The target is a PEGA domain-containing protein from Desulfuromonadia.

Target sequence: MEFFTCPCPETGDVMLDDKNLGPNRDAGGKLLTKQCNPGLHTVVLRFSDGRCCDPSSVKVRIRETDPILPMEVPFKCV

Starting minibinder sequence: SENEDENDEEYQAMSNVFIGKAEEILANGGDKELLSRLLDVASQQPDKYKAMYEKLKKIIEEGLAKS

Structure prediction before any mutation:
Amino acid sequence: MEFFTCPCPETGDVMLDDKNLGPNRDAGGKLLTKQCNPGLHTVVLRFSDGRCCDPSSVKVRIRETDPILPMEVPFKCV
Amino acid sequence: SENEDENDEEYQAMSNVFIGKAEEILANGGDKELLSRLLDVASQQPDKYKAMYEKLKKIIEEGLAKS
Repeated sequence: MEFFTCPCPETGDVMLDDKNLGPNRDAGGKLLTKQCNPGLHTVVLRFSDGRCCDPSSVKVRIRETDPILPMEVPFKCV
Repeated sequence: SENEDENDEEYQAMSNVFIGKAEEILANGGDKELLSRLLDVASQQPDKYKAMYEKLKKIIEEGLAKS
């Protein structure tokens, strides 16, 4: 059981292997820590207006994480 | 780890991760900042884990009171 965040200046929906895990930030702008299984995942940050992030998707092996040491999967919105 | 509601495997795995980490931190000096971060992350999990969050909070409070 692994943990990760998706840092980005804007709020979007975290997609993990095409599953919507909800927003990357809460209403107050705090990054939300997401949970996933160990291994190789495809992560996308999706916006309701259809903009793409940079990168548009990330293929990353998520391992050796815990709730207080999550992996960061950052995005830039351009 | 203990659970009073339905024994969902996913719920139990999540509970074991958080409670196990809390016990580890408490056994290694009970760093209050690390315990606070752990509680914060627990509060961010889906609502089905609310009972786990409340139990985790009590475990940490009792562990700090004993140390």

All structures and binding effects here are model predictions, so experiments might show something different.

What happens when the binder takes three swaps, A to G at position 13, L to K at 34 and L to F at 38? Binding is predicted to weaken greatly, so the starting design remains the parent sequence, the best so far and the base for the next trial. Binder L34 and L38 originally rest against target I68, with L38 also meeting P67, while A13 only grazes target M1. The variant cannot be placed reliably. Disturbing the nonpolar contacts could be responsible, as could a helix-loosening glycine.

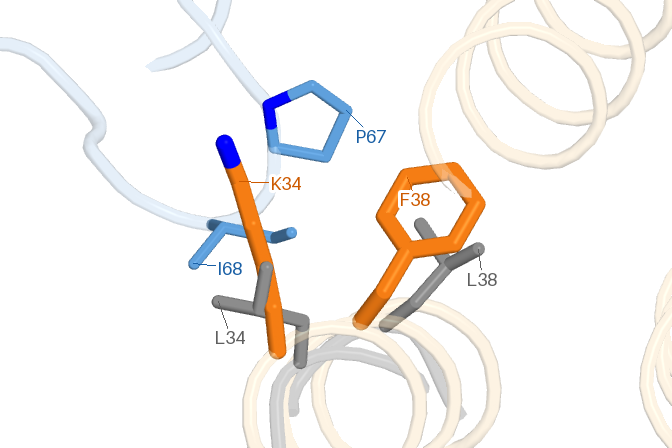
L to F at position 38 and L to K at 34 beside target P67 and I68, with old side chains gray, new ones orange and target residues blue. These views use one predicted model apiece and draw its polar contacts as dashes; the description keeps to bonds found in a majority of the models.

How does V to A at position 17 fare alone? It is predicted to weaken binding and is dropped. Valine on the binder's first helix reaches target M1, F3 and P67, whereas alanine reaches only F3. Binder Q45 also trades its hydrogen bond to the target's T33 backbone for one to Q35. Either loss may contribute.

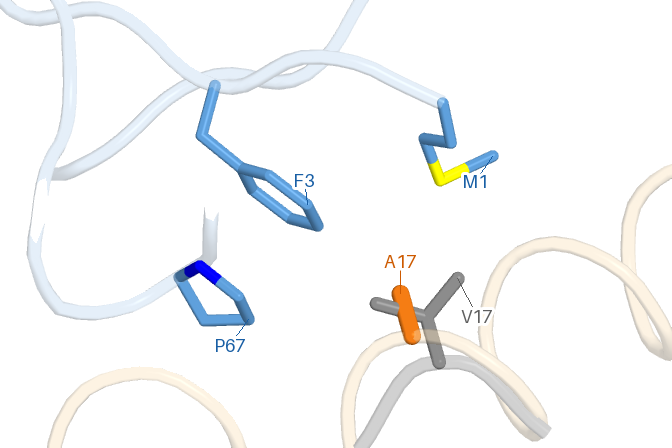
V to A at position 17, with target M1, F3 and P67.

What about V to F at position 17, R to Y at 37, V to H at 41 and Q to M at 44? This set is predicted to weaken binding sharply, and the parent sequence stays. No dependable bound structure emerges. Both binder valines sat against target P67, where rings may be too bulky, and methionine cannot reproduce binder Q44's hydrogen bond to the target's T33 backbone.

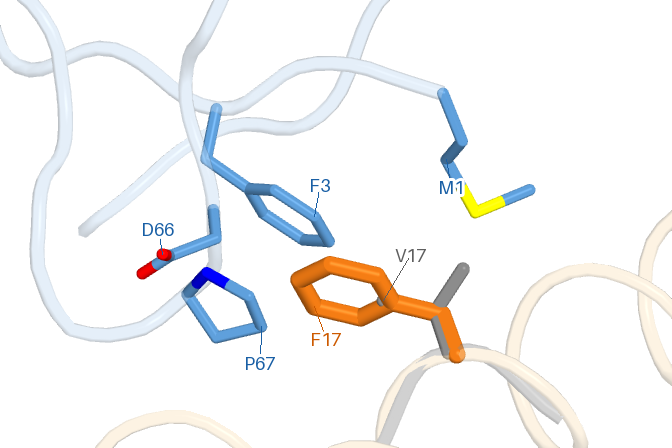
V to F at position 17, laid onto the earlier pose beside target M1, F3, D66 and P67.

What follows from M to T at position 14, V to A at 17 and S to A at 43? Together they are predicted to strengthen binding, and all three enter the parent sequence. Binder M14 lay across target M1, F3 and Q35; the smaller, polar threonine keeps only Q35 and hydrogen-bonds to it. Binder Q45 also gains a hydrogen bond to target Q35, and binder Y49 settles against that glutamine. Since alanine 17 was unfavorable alone and position 43 makes no lasting contact, this cluster is a plausible source of the gain, though the trial isolates no swap.

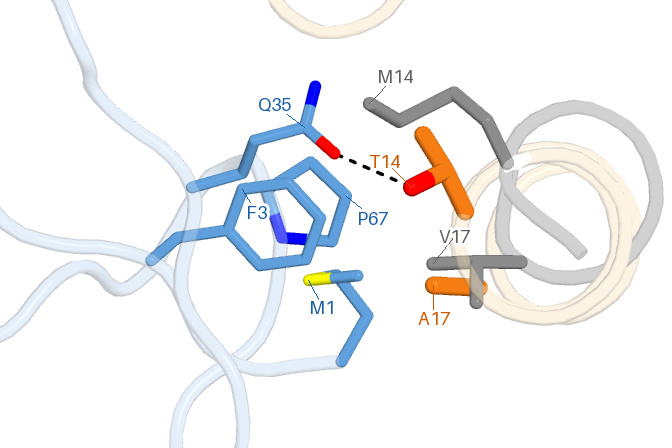
M to T at position 14 and V to A at 17, with target M1, F3, Q35 and P67.

How does the binder respond to K to L at position 21, L to K at 38 and Q to G at 45? Predicted binding weakens greatly, and the swaps are discarded. Leucine cannot keep binder K21's salt bridge to target D66, lysine brings charge to the nonpolar target P67 and I68, and glycine removes the side chain that bonded to target T33 and Q35. With no reliable pose, these remain possible causes only.

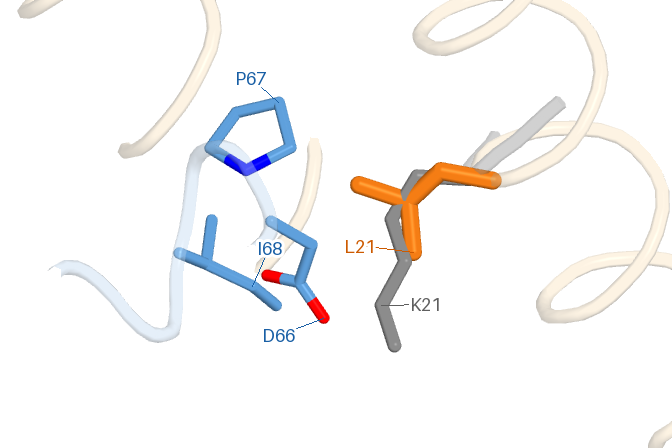
K to L at position 21, overlaid on the earlier pose near target D66, P67 and I68.

What comes of E to M at position 10, R to K at 37, L to I at 38 and Y to V at 49? They are predicted to weaken binding substantially and are not kept. Binder M10 gains contact with target M1 and Q35, and binder K37 with target I68. However, position 38 loses target P67, position 49 loses target Q35, and binder T14 and Q44 give up their hydrogen bonds. The added packing apparently cannot repay these losses.

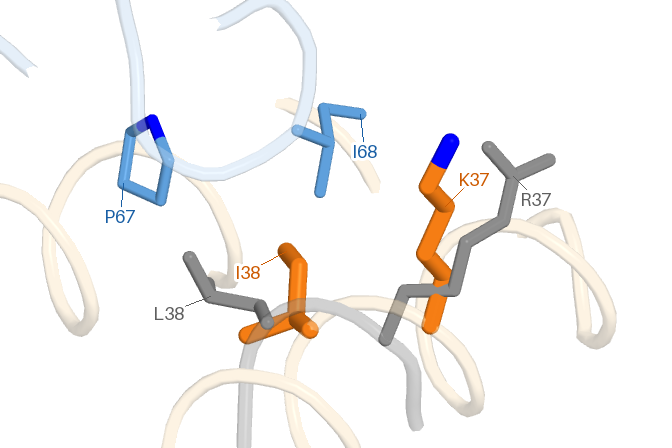
L to I at position 38 and R to K at 37, with target P67 and I68.

Where do S to M at position 15, L to K at 34 and Y to M at 49 lead? Binding is predicted to weaken markedly, leaving the parent sequence unchanged. Position 15 stays off the interface, and binder K34 still leans on target I68. Methionine, though, loses the tyrosine's packing and hydrogen bond with target Q35. Binder T14 also stops packing there, and Q45 releases the target's T33 backbone, suggesting that the tyrosine helps organize this region.

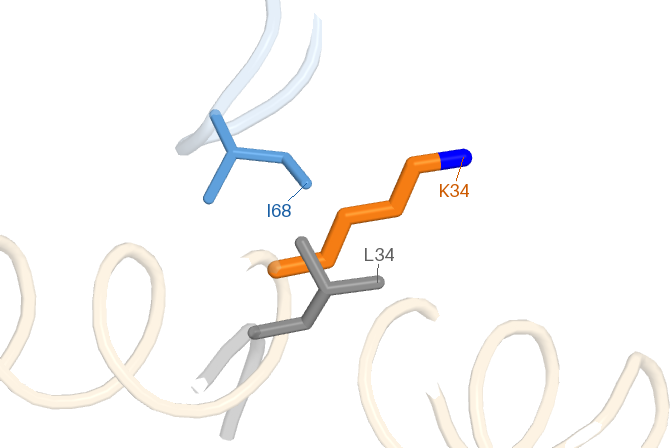
L to K at position 34, with target I68.

What is the effect of E to D at position 10, T to I at 14, S to M at 15 and A to V at 17? The combination is predicted to weaken binding greatly and is set aside. Valine regains target P67, but isoleucine, lacking threonine's hydroxyl, meets target M1 instead of Q35. Binder Y49 no longer packs against target Q35, and binder Q45 loses its bond to the target's T33 backbone. These losses seem to outweigh the recovered contact.

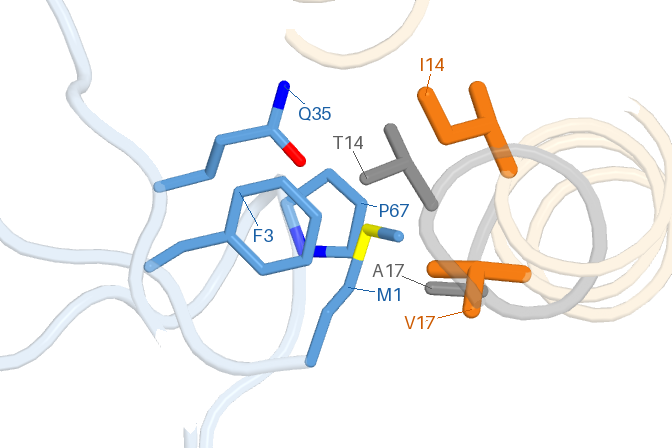
A to V at position 17 and T to I at 14, with target M1, F3, Q35 and P67.

What do E to N at position 2, D to S at 8, K to R at 58 and E to D at 61 do? They are predicted to strengthen binding and join the parent sequence. None of these loop and third-helix positions holds a contact with the target before or after, so contacts do not explain the gain.

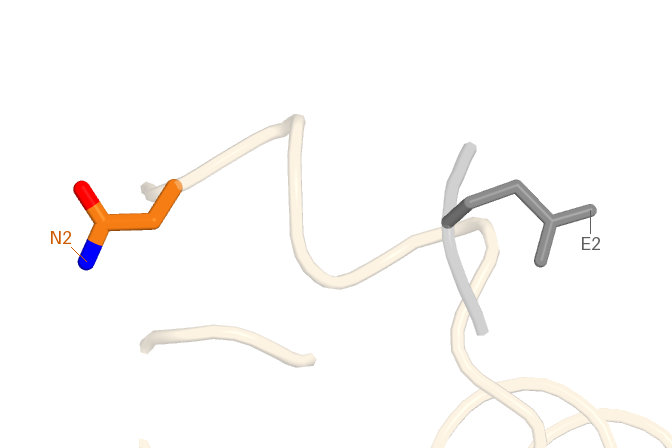
E to N at position 2, with the old binder laid onto the new pose and no target residue close enough to draw.

How about K to A at position 66? Predicted binding is essentially unchanged, and the parent sequence keeps lysine. Neither side chain engages the target from this spot on the third helix.

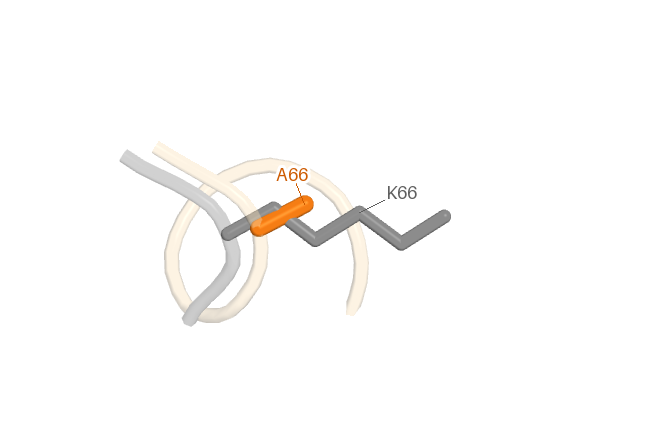
K to A at position 66, with no target residue nearby.

And K to R at position 50? This swap leaves predicted binding about level and is not adopted. It preserves the positive charge at another third-helix site with no lasting target contact.

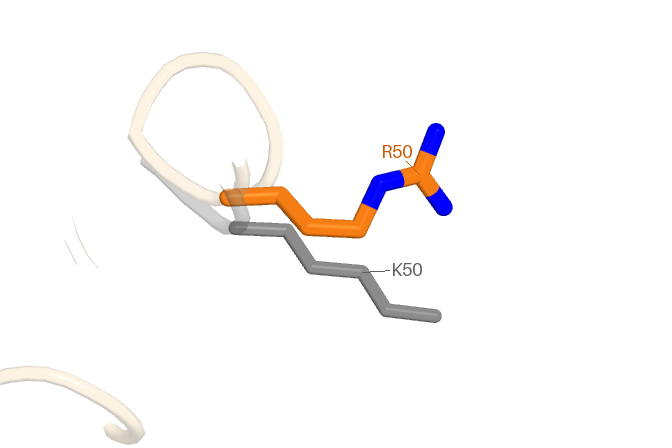
K to R at position 50, with no target residue within drawing range.

What does S to Q at position 67 bring? It is predicted to strengthen binding and is carried forward. The binder's terminal residue has no stable target contact in either form, but binder R37 gains a hydrogen bond to the backbone of target I68. That bond may account for the gain, although how the swap promotes it is unclear.

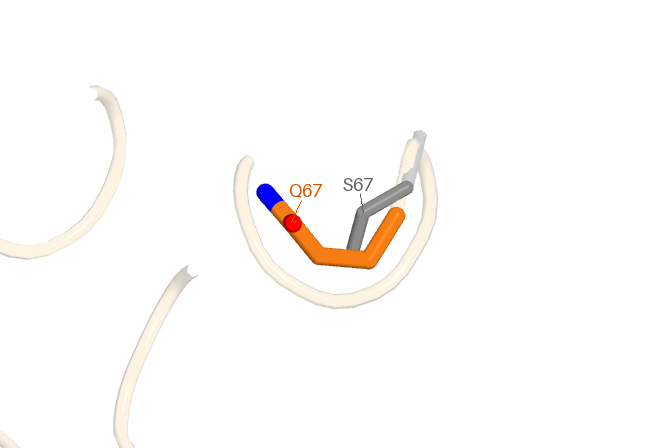
S to Q at position 67, with no target residue close enough to show.

What happens with E to F at position 10? Binding is predicted to weaken, so glutamate stays. It only brushed target M1, whereas the ring lies against target M1, Q35, C36 and N37. Meanwhile, target Q35 loses its hydrogen bond with binder T14 and its packing with Y49, and binder D40 loses its salt bridge to target K30. The ring may gain its contacts by displacing more useful ones.

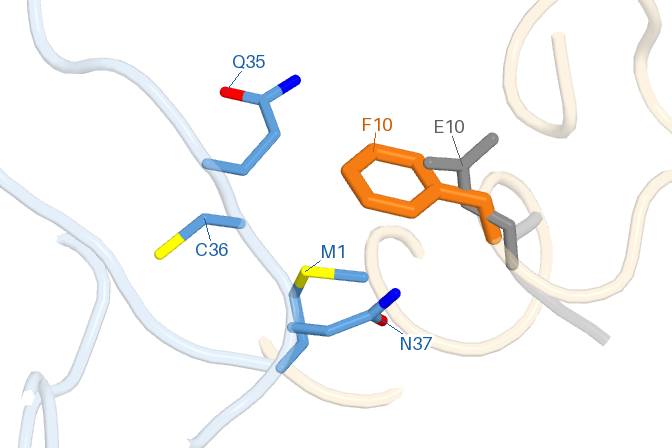
E to F at position 10, with target M1, Q35, C36 and N37.

How do T to Y at position 14, A to I at 17 and K to R at 21 fare? They are predicted to weaken binding severely, and the parent sequence stands. Isoleucine spans target M1, F3 and P67, and arginine keeps the salt bridge to target D66. Tyrosine, however, meets target M1 in place of Q35, while binder A13 loses target M1 and binder R37 and Q45 lose their bonds to the target backbone. Added bulk along the first helix may shift the fit.

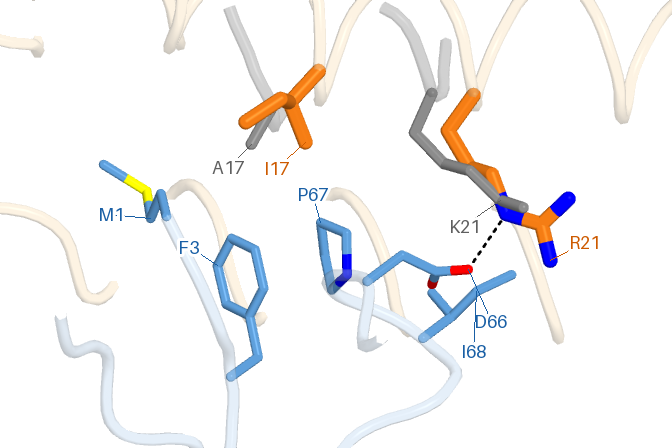
K to R at position 21 and A to I at 17, with target M1, F3, D66, P67 and I68.

What does T to L at position 14 do by itself? It is predicted to weaken binding greatly, and threonine is retained. Leucine touches target M1, F3 and Q35, as the starting methionine did, but its side chain cannot hydrogen-bond. Binder Y49 loses its hold on target Q35, and binder R37 its bond to target I68. This single swap supports the inference that a small polar residue suits the site better than a larger nonpolar one.

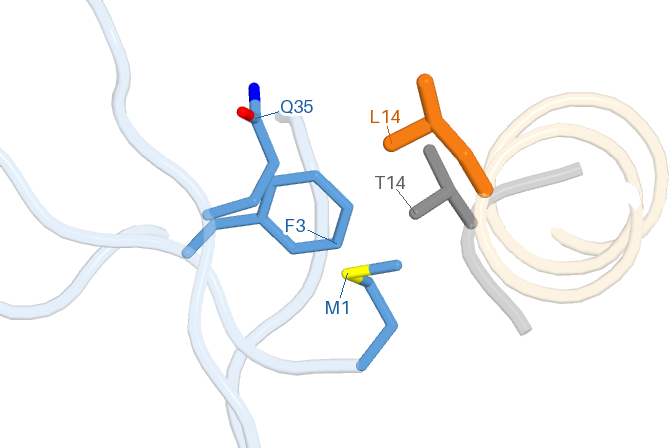
T to L at position 14, with target M1, F3 and Q35.

What results from A to D at position 17, K to R at 21, V to I at 41 and Q to I at 44? Predicted binding weakens steeply, and none is kept. The variant has no trustworthy pose from which to read contacts. Aspartate would put a charge against the ring of target F3, and isoleucine 44 would forfeit a hydrogen bond to the target's T33 backbone, but neither can be singled out.

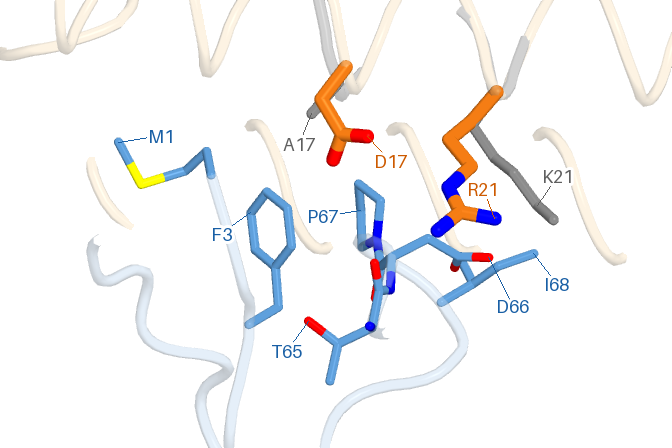
K to R at position 21 and A to D at 17, laid onto the earlier pose near target M1, F3, T65, D66, P67 and I68.

The best design overall comes from the trial of S to Q at position 67 and is predicted to bind far more strongly than the start. It also carries T14, A17, A43, N2, S8, R58 and D61.

Final sequence: SNNEDENSEEYQATSNAFIGKAEEILANGGDKELLSRLLDVAAQQPDKYKAMYEKLKRIIDEGLAKQ

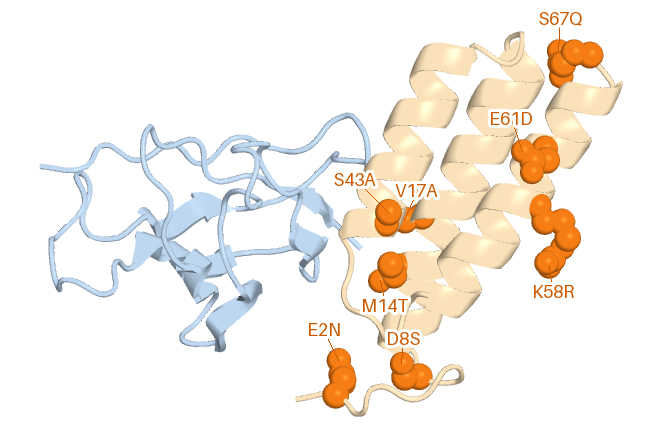
The final complex, with the target pale blue, the binder pale orange and side chains that differ from the start as orange spheres.

The predictions favor a binder that combines specific polar contacts with nonpolar packing. Target Q35 is best served by a small hydroxyl-bearing side chain at binder position 14, an amide at 45 and a tyrosine at 49. Binder Q44 and Q45 hydrogen-bond to the target's T33 backbone, and binder R37 to its I68 backbone. Positive charge at binder position 21 pairs with target D66, and negative charge at 40 with target K30.

The target's nonpolar F3, P67 and I68 are covered by binder F18, L34, L38 and V41, though none of these was swapped alone. Binder position 17 appears to suit a small nonpolar residue: valine does better than alanine in the starting design, while alanine serves alongside T14. The predictions disfavor larger nonpolar residues at 14, a phenyl ring at 10, and combinations that put charge at 17 or 38 or remove the tyrosine at 49. Above all, they disfavor extra packing that comes at the cost of hydrogen bonds to target Q35 and T33.